Side-chain changes in a helical minibinder of FliS

The target was the flagellar secretion chaperone FliS: MLMNENGFNSYQNNQLEAKAASASPTELIVMLIDGFNDNLIKAKGHMANKRIYEKGEAINRCMNIVIGLDSAIDLQNGGEAAQNLAQLYTYIQSKLLEASSQNSIEVLDEIELLMNNLKEGWQGIS

The starting design was an 84-residue minibinder: MSKREQYKEAFVMLYSGAKKVRKFIEENAGDFDPKQRELAENIADLMHYVAINFKRLYHGKEPDPEATKKAAKALLKILEIFDR

The two are predicted to dock like this:
């Protein structure tokens, strides 16, 4: 149990550094979304094991990412697509709060599915 | 939509998002614990430096290696904070 995260930082940091150093702008955003989804998986595990503090931390990290993605939408100039994205991000923020207050793995599964759809949209630019 | 137009949209989205995240951090400074603040700051940095490179691509330029390095550094810090 001790020092497991230190082992991650040493080994996987080398692999992630190599990937990130050669990544396109799009690939860096996709890696962020993958981190979001990994963190959803951790939140589900914490919920299942009633680790309330760790669950709250995982959900807050996901919330910060979604707020950043939501803030990028220019509703005045984006038209119909931007309005749909703004509604989606607002929905995900609401669902993250709902999942946390209800300890609902099923709500987290819904969020993961929606985030995978967003990931595919970013991959289309690359 | 053309690839050039996609680069412009990505730039606008990420650049505006970075500014809004930084504004959110500033307006809520007393409410963040240090880990959450560090995470949000690195998200803003990642978005900002990726946006710089989408702007360069829109103008027909190559990505700036220094912006890529700073974006990658921010991403790695985000992923380290995610690990427990």
């Amino acid at each position: 149990m001790l020092m497991n995260e230190n082992g991650f930082n040493s080994y996987q940091n080398n692999q992630l550094e190599a990937k990130a150093a050669s990544a396109s702008p799009t690939e860096l955003i996709v890696m962020l979304i993958d981190g979001f989804n990994d963190n959803l998986i951790k939140a589900k595990g914490h919920m299942a094991n009633k680790r309330i503090y760790e669950k709250g931390e995982a959900i807050n990290r996901c919330m910060n990412i979604v707020i950043g993605l939501d803030s990028a939408i220019d509703l005045q100039n984006g038209g119909e697509a931007a309005q749909n994205l703004a509604q989606l991000y607002t929905y995900i923020q609401s669902k993250l709060l709902e999942a946390s207050s209800q300890n609902s793995i099923e709500v987290l599964d819904e969020i993961e599915l929606l985030m995978n759809n967003l990931k595919e949209g970013w991959q289309g630019i690359s | 939509m053309s690839k050039r137009e996609q680069y412009k949209e990505a730039f606008v989205m990420l650049y505006s998002g970075a500014k809004k995240v930084r504004k959110f951090i500033e307006e809520n400074a007393g409410d963040f614990d240090p880990k959450q603040r560090e995470l949000a700051e690195n998200i803003a940095d990642l978005m900002h430096y990726v946006a710089i490179n989408f702007k360069r691509l829109y103008h027909g330029k190559e990505p700036d290696p220094e912006a890529t390095k700073k974006a990658a550094k921010a991403l790695l810090k985000i992923l380290e904070i995610f690990d427990r």

The site was a largely nonpolar, helical surface of FliS. Binder helix 1 lay against target Gly68, Ser71, Ala72, Trp122 and Ile125. Helix 2 ran from target Arg61, Asn64 and Ile65 across to Pro25. Helix 3 covered target Leu16, Ala20, Leu28, Met31 and Leu32, and ended in a salt bridge between binder Asp83 and target Lys42.

All structures and outcomes here were computed, and none was measured. Each variant was made from the best design at that point, called the template, and compared with it.

1. Against FliS, the F82L form was predicted to perform better than the starting design. Near the end of binder helix 3, Phe82 had touched target Gly35, Asn39, Arg61 and Ile65, with a backbone hydrogen bond to Lys42. Leucine gave up Asn39 and the hydrogen bond but kept the rest. Lost contacts do not explain a gain, though a smaller aliphatic side chain may have fitted more easily than the ring. This variant became the template.

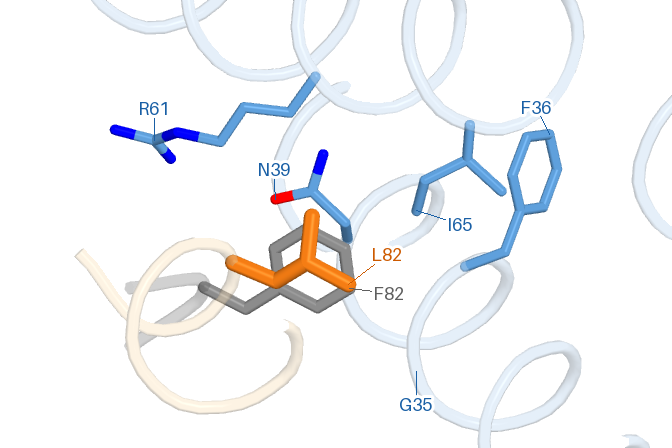
F82L, with the old side chain in gray, the new one in orange, and target Gly35, Phe36, Asn39, Arg61 and Ile65 in blue. The close-ups each come from a single predicted structure, whose polar contacts are dashed; some don't hold up in repeat predictions, and the text doesn't count them.

2. In simulations of the complex, the L75A variant was predicted to bind far less favorably than the template. Leu75, on binder helix 3, had nestled among target Leu28, Met31 and Leu32. With alanine there, the binder could not be placed reliably on FliS. A methyl group was probably too short to fill this hydrophobic patch, and leucine was retained.

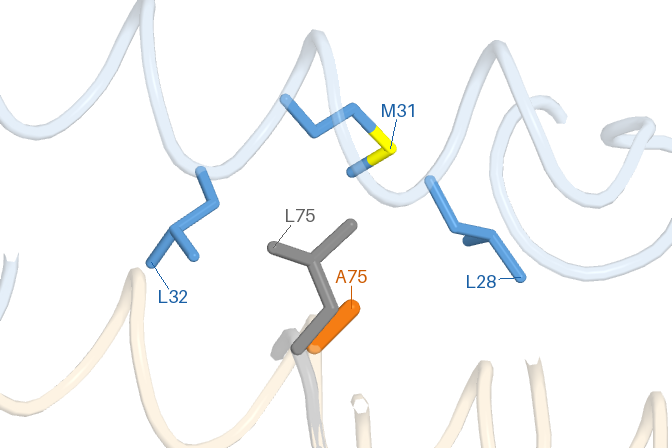
L75A beside target Leu28, Met31 and Leu32.

3. The F54R variant, set against the template, was predicted to be a much weaker binder. Phe54 of binder helix 2 had rested against target Pro25, Thr26 and Trp122, whereas the arginine form had no dependable binding geometry. Proline and tryptophan rings are good partners for an aromatic side chain, and a charge between them was presumably costly to bury. The change was dropped.

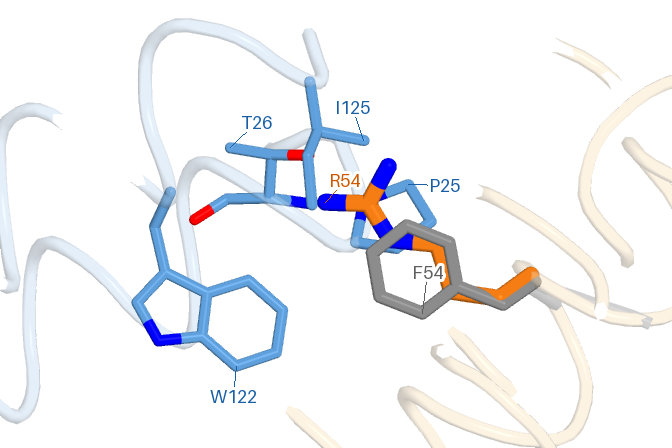
F54R laid onto the earlier design's pose, with target Pro25, Thr26, Trp122 and Ile125.

4. The L76E form was computed to perform worse against FliS than the template. On binder helix 3, Leu76 had covered target Leu16, Glu17 and Ala20. Glutamate lost that packing and brought its negative charge close to that of target Glu17. Repulsion and the loss of nonpolar surface could both have contributed, and leucine stayed.

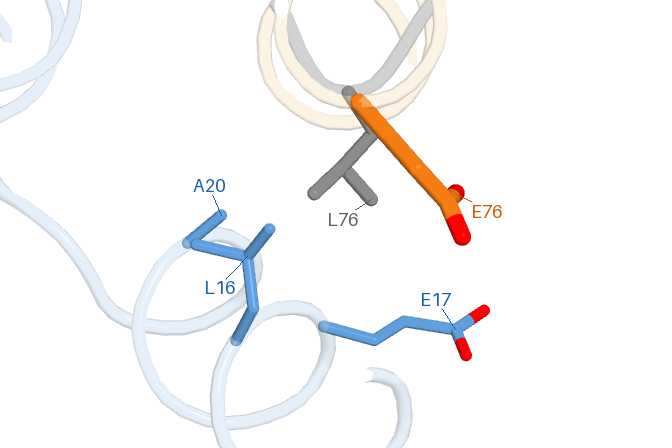
L76E with target Leu16, Glu17 and Ala20.

5. In the modelled complex, the V12Q variant bound about as favorably as the template. Neither valine nor glutamine at this position in binder helix 1 kept a lasting contact with FliS, which may be why the added polarity mattered little. Elsewhere, the backbone of binder Leu82 gained a hydrogen bond to target Lys42, without evident benefit. The template was unchanged.

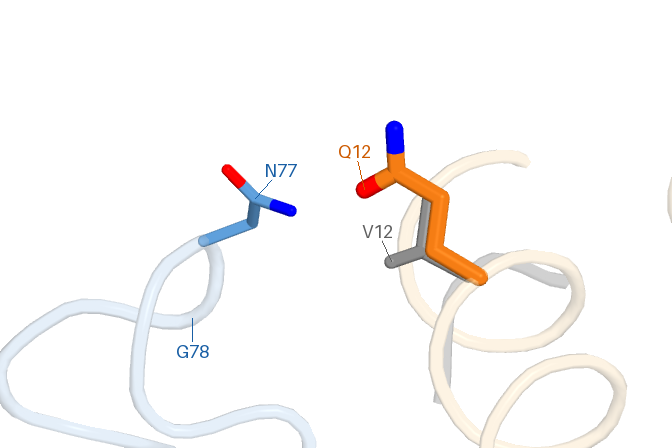
V12Q with target Asn77 and Gly78.

6. Set against the template, the A29E variant was a roughly equivalent binder in the predictions. Position 29 of binder helix 1 lay away from FliS, so the new carboxylate had no target partner and probably faced solvent. The backbone hydrogen bond from binder Leu82 to target Lys42 appeared here too. The change was not carried forward.

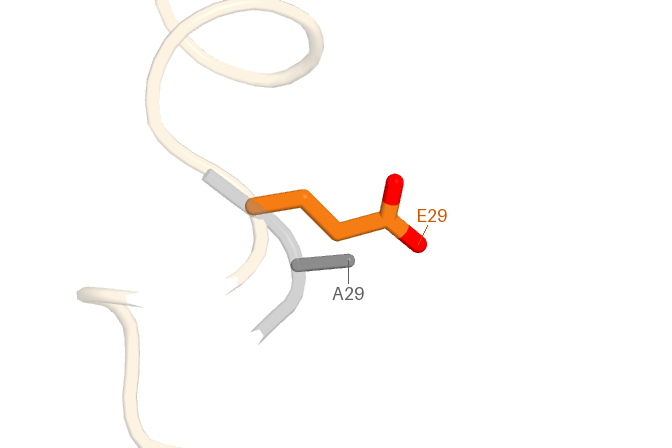
A29E, with no target residue near enough to be drawn.

7. Against FliS, the K3I form was predicted to perform on a par with the template. Lys3, at the start of binder helix 1, had only grazed target Ile125 and Ser126. Isoleucine settled against Ile125, and the bond between binder Leu82 and target Lys42 appeared again. A nonpolar contact so near the chain ends may have been too exposed to add much. Lysine was kept.

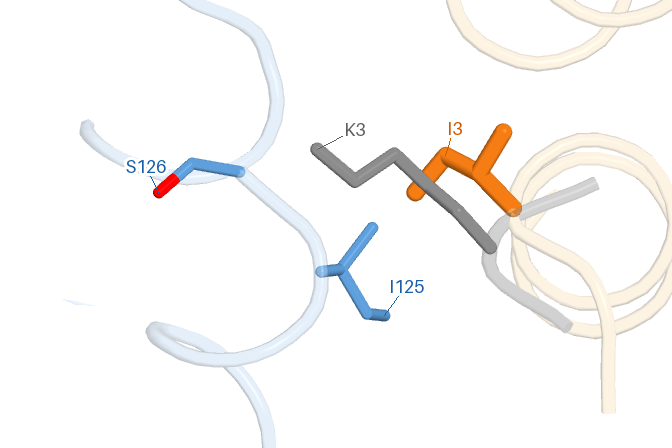
K3I beside target Ile125 and Ser126.

8. In the computed complex, the L75F variant bound far less favorably than the template. Where binder Leu75 had fitted against target Leu28, Met31 and Leu32, phenylalanine left the arrangement of the complex uncertain. Since both the small alanine and this larger hydrophobic residue fared badly, the patch appeared to select for size and shape. The change was rejected.

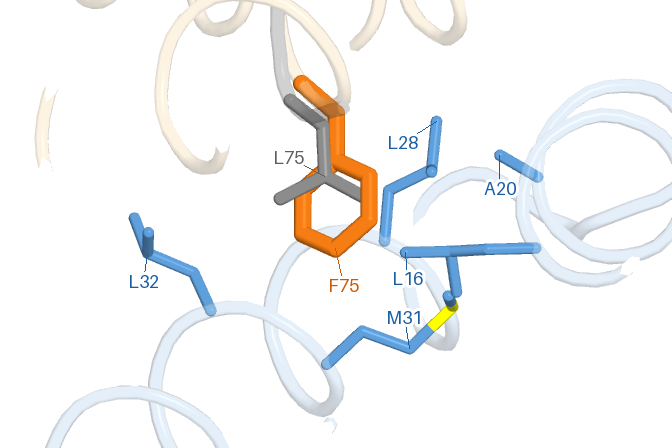
L75F among target Leu16, Ala20, Leu28, Met31 and Leu32.

9. The L79V variant was predicted to be a weaker binder than the template. Both side chains reached target Leu16 from binder helix 3, and binder Val12 gained a contact with target Asp74, so the contacts alone did not account for the decline. Valine is shorter and, being branched at the β-carbon, less suited to a helix, and either property might have counted. Leu79 remained.

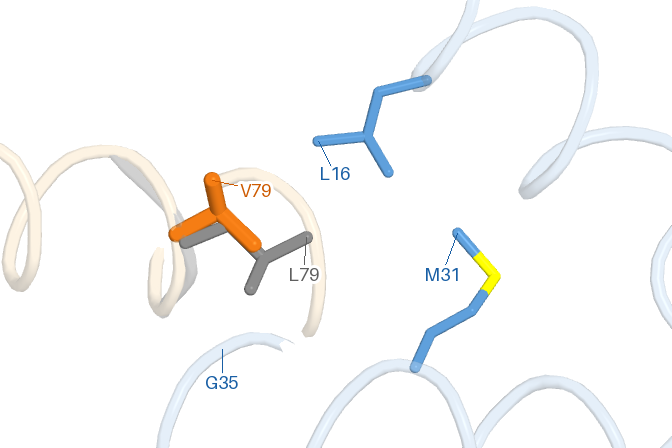
L79V with target Leu16, Met31 and Gly35.

10. Against FliS, the A40L form was computed to outperform the template. Ala40 of binder helix 2 had made no persistent contact, whereas the longer leucine reached target Asn64. The hydrogen bond from binder Leu82 to target Lys42 also formed, but it had accompanied neutral changes as well, so the added packing was the likelier cause. A40L joined F82L in the template.

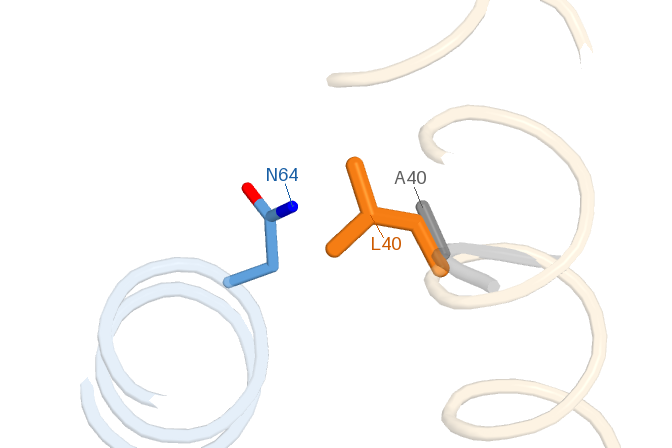
A40L beside target Asn64.

11. In the modelled complex, the D83S variant bound about as favorably as the template. Asp83, at the end of binder helix 3, had formed a salt bridge with target Lys42, which serine merely brushed. An exposed ion pair often gains little over the hydration of its separate charges, and that may have been the case here. Aspartate was retained.

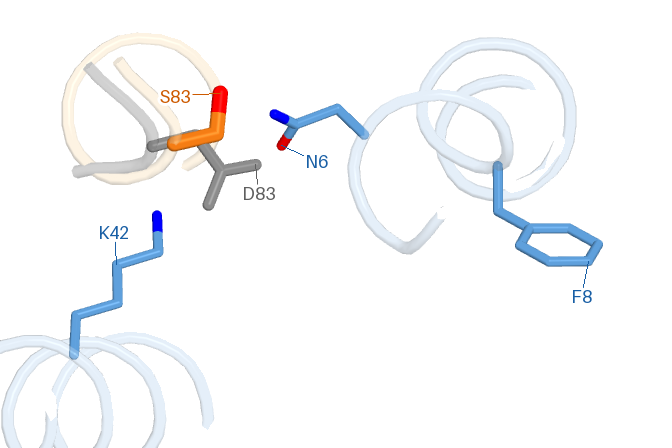
D83S with target Asn6, Phe8 and Lys42.

12. The L39M variant, set against the template, was a stronger predicted binder. On binder helix 2, Leu39 had leaned on target Arg61, while methionine lay against Asn64 and Ile65 instead. Binder Lys20 moved from target Ser71 to Ala72, Ile73 and Asp74, and binder Val21 and Leu40 lost their respective contacts with target Gly68 and Asn64. The flexible, unbranched methionine may have seated better on this target helix, although the wider rearrangement could also have contributed. The change entered the template.

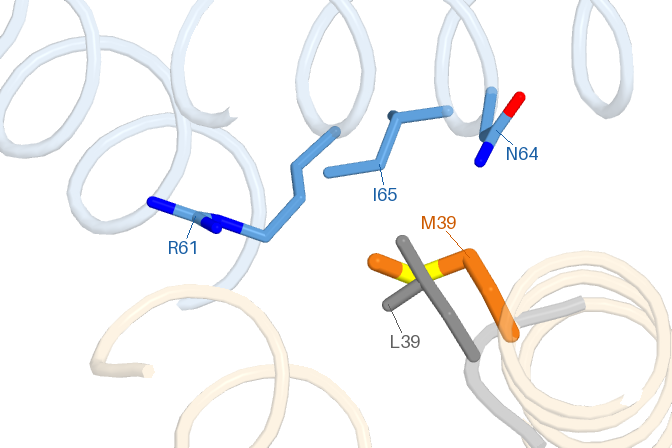
L39M with target Arg61, Asn64 and Ile65.

13. The L79Y form was predicted to perform about as well against FliS as the template. Tyrosine on binder helix 3 kept leucine's contact with target Leu16 and extended to Met31 and Gly35, hydrogen bonding to their backbone. Binder Met13 and Leu14 gained contacts with target Ala72 and Ile29, respectively, while binder Lys20 left target Ala72, Ile73 and Asp74 to bond with the Ser71 backbone. The cost of desolvating the hydroxyl may have offset the new interactions. Tyrosine was not adopted.

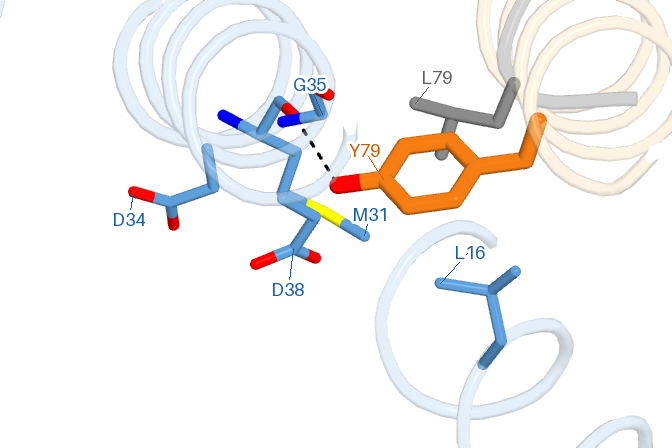
L79Y among target Leu16, Met31, Asp34, Gly35 and Asp38.

14. In simulations, the G17Q variant was predicted to bind less favorably than the template. Gly17 of binder helix 1 had scarcely met target Ala72. Glutamine pressed against that residue, but binder Met47 lost its own contact with it. The absence of a side chain probably let the helices approach closely, with glutamine acting as a polar wedge. Glycine stayed.

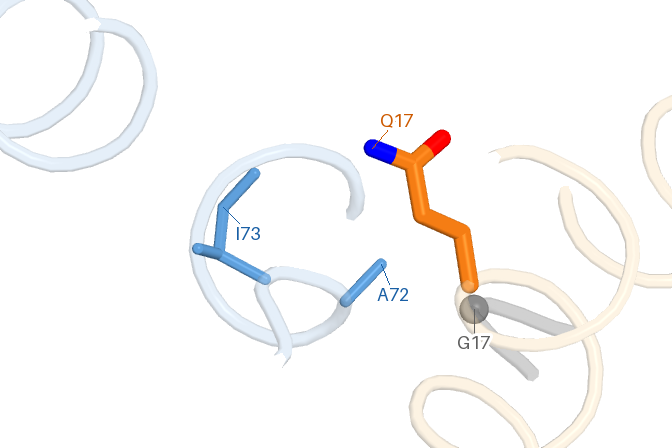
G17Q beside target Ala72 and Ile73.

15. The L75F variant, remade on the template that now carried A40L and L39M, was predicted to be a far weaker binder than that template. This time the ring could be placed, touching target Leu28 and Met31 but missing Leu32, which leucine had reached. Contacts also shifted at binder Met13, Leu14 and Lys20, much as they had with the neutral L79Y. A poor local fit was therefore the more plausible cause, and Leu75 was kept.

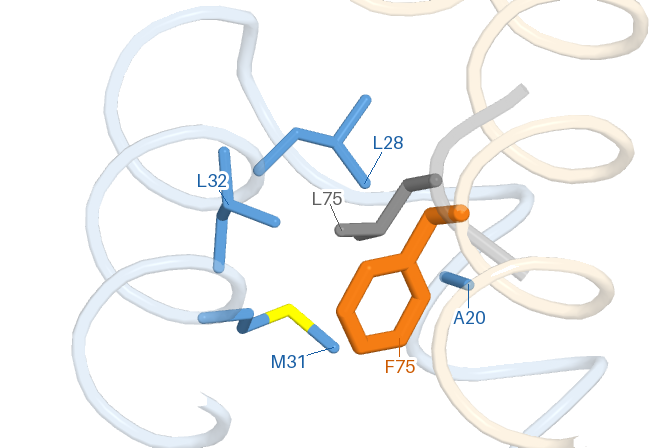
L75F with target Ala20, Leu28, Met31 and Leu32.

16. The L76E form, also remade on the current template, performed far worse than it in the predictions. Binder Leu76 had still been lying on target Leu16, Glu17 and Ala20, and with glutamate no trustworthy model of the complex emerged. The repulsion from target Glu17 suggested by the earlier variant may have applied again. The change was discarded.

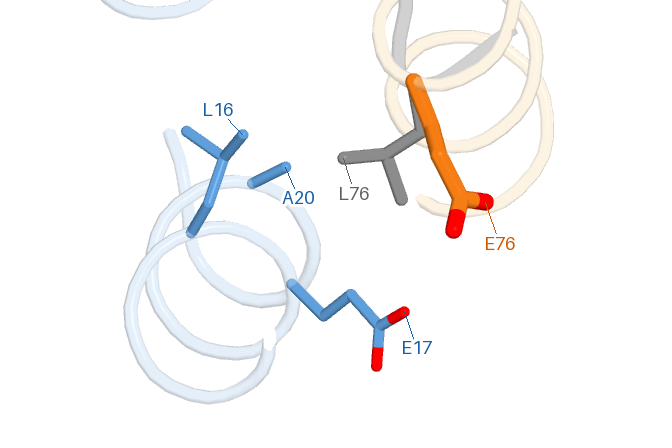
L76E laid onto the earlier design's pose, with target Leu16, Glu17 and Ala20.

17. In the modelled complex, the K35E variant bound far more favorably than the template. Lys35 of binder helix 2 had found no stable partner on FliS, whereas glutamate formed a salt bridge with target Arg61. Reversing the charge probably both supplied an attraction and removed a positive group from the neighborhood of the arginine. This variant became the template.

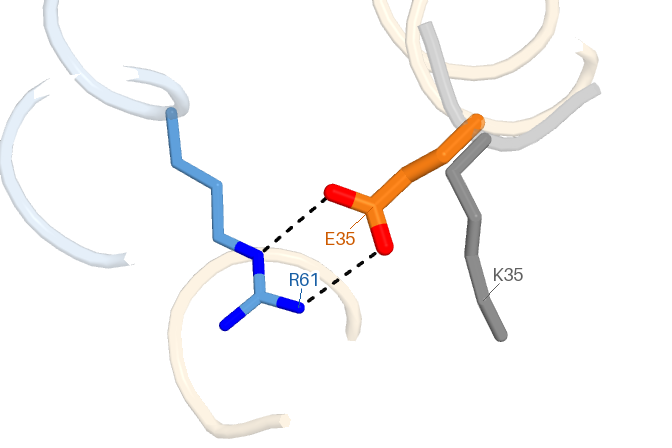
K35E beside target Arg61.

18. Set against the template, the R84Y variant was computed to be a comparable binder. Arg84, the last residue of the binder, lay beyond helix 3 and had made a backbone hydrogen bond to target Arg61. Tyrosine lay instead on target Leu16, Gly35 and Asp38. Binder Ile81 gained packing against target Arg61, and binder Asp83 a backbone hydrogen bond to target Lys42. The terminus seemed to have exchanged interactions of similar worth, and arginine was retained.

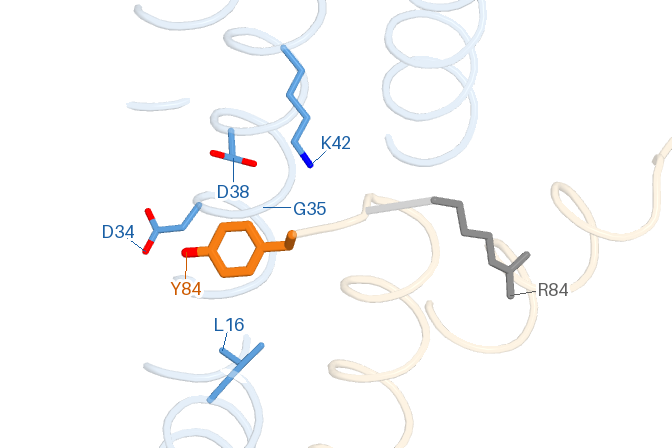
R84Y, with the old binder laid onto the new pose, beside target Leu16, Asp34, Gly35, Asp38 and Lys42.

19. Against FliS, the M13I form was predicted to perform on a par with the template. Met13 of binder helix 1 had touched target Trp122, while isoleucine held no regular contact. Binder Ala10, Leu14 and Phe54 also met that tryptophan in the template, which perhaps made the methionine dispensable. The change was not taken up.

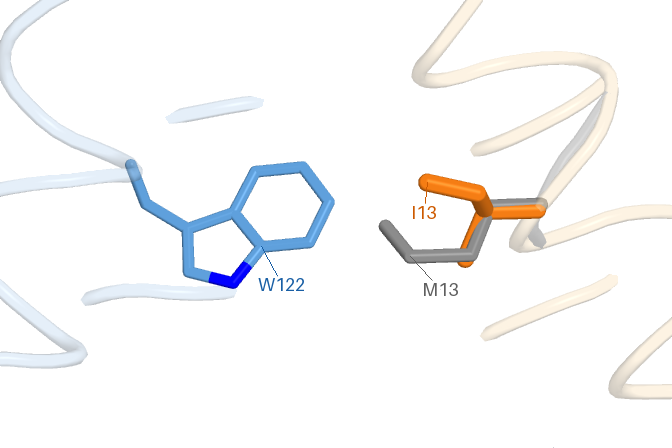
M13I beside target Trp122.

The best design overall was variant 17, which combined K35E, L39M, A40L and F82L. Its interface was modelled with confidence, and it was predicted to bind far better than the starting design.

Its sequence was: MSKREQYKEAFVMLYSGAKKVRKFIEENAGDFDPEQREMLENIADLMHYVAINFKRLYHGKEPDPEATKKAAKALLKILEILDR

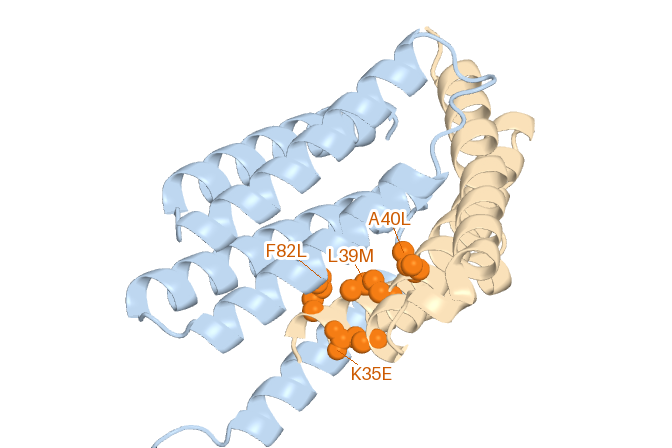
The whole final complex, with FliS in pale blue, the binder in pale orange and the side chains that differ from the start as orange spheres.

The predictions favored a binder with a closely fitted nonpolar center. It needed Leu75 against target Leu28, Met31 and Leu32, the aromatic Phe54 against target Pro25 and Trp122, and the uncharged Leu76 over target Leu16, Glu17 and Ala20. The gains all lay around target Arg61, Asn64 and Ile65. There the models preferred, above all, glutamate at binder position 35 to pair with the arginine, along with a flexible methionine at 39, leucine over alanine at 40, and leucine over phenylalanine at 82.

Binder positions 3, 12, 13, 29, 83 and 84 were indifferent to the changes tried, and position 79 accepted tyrosine as well as leucine, so extra contacts did not in themselves improve predicted binding. The features to avoid in the binder, by these predictions, were a much smaller or bulkier side chain at 75, a positive charge at 54, a negative charge at 76, a short β-branched residue at 79, and a long polar side chain in place of Gly17.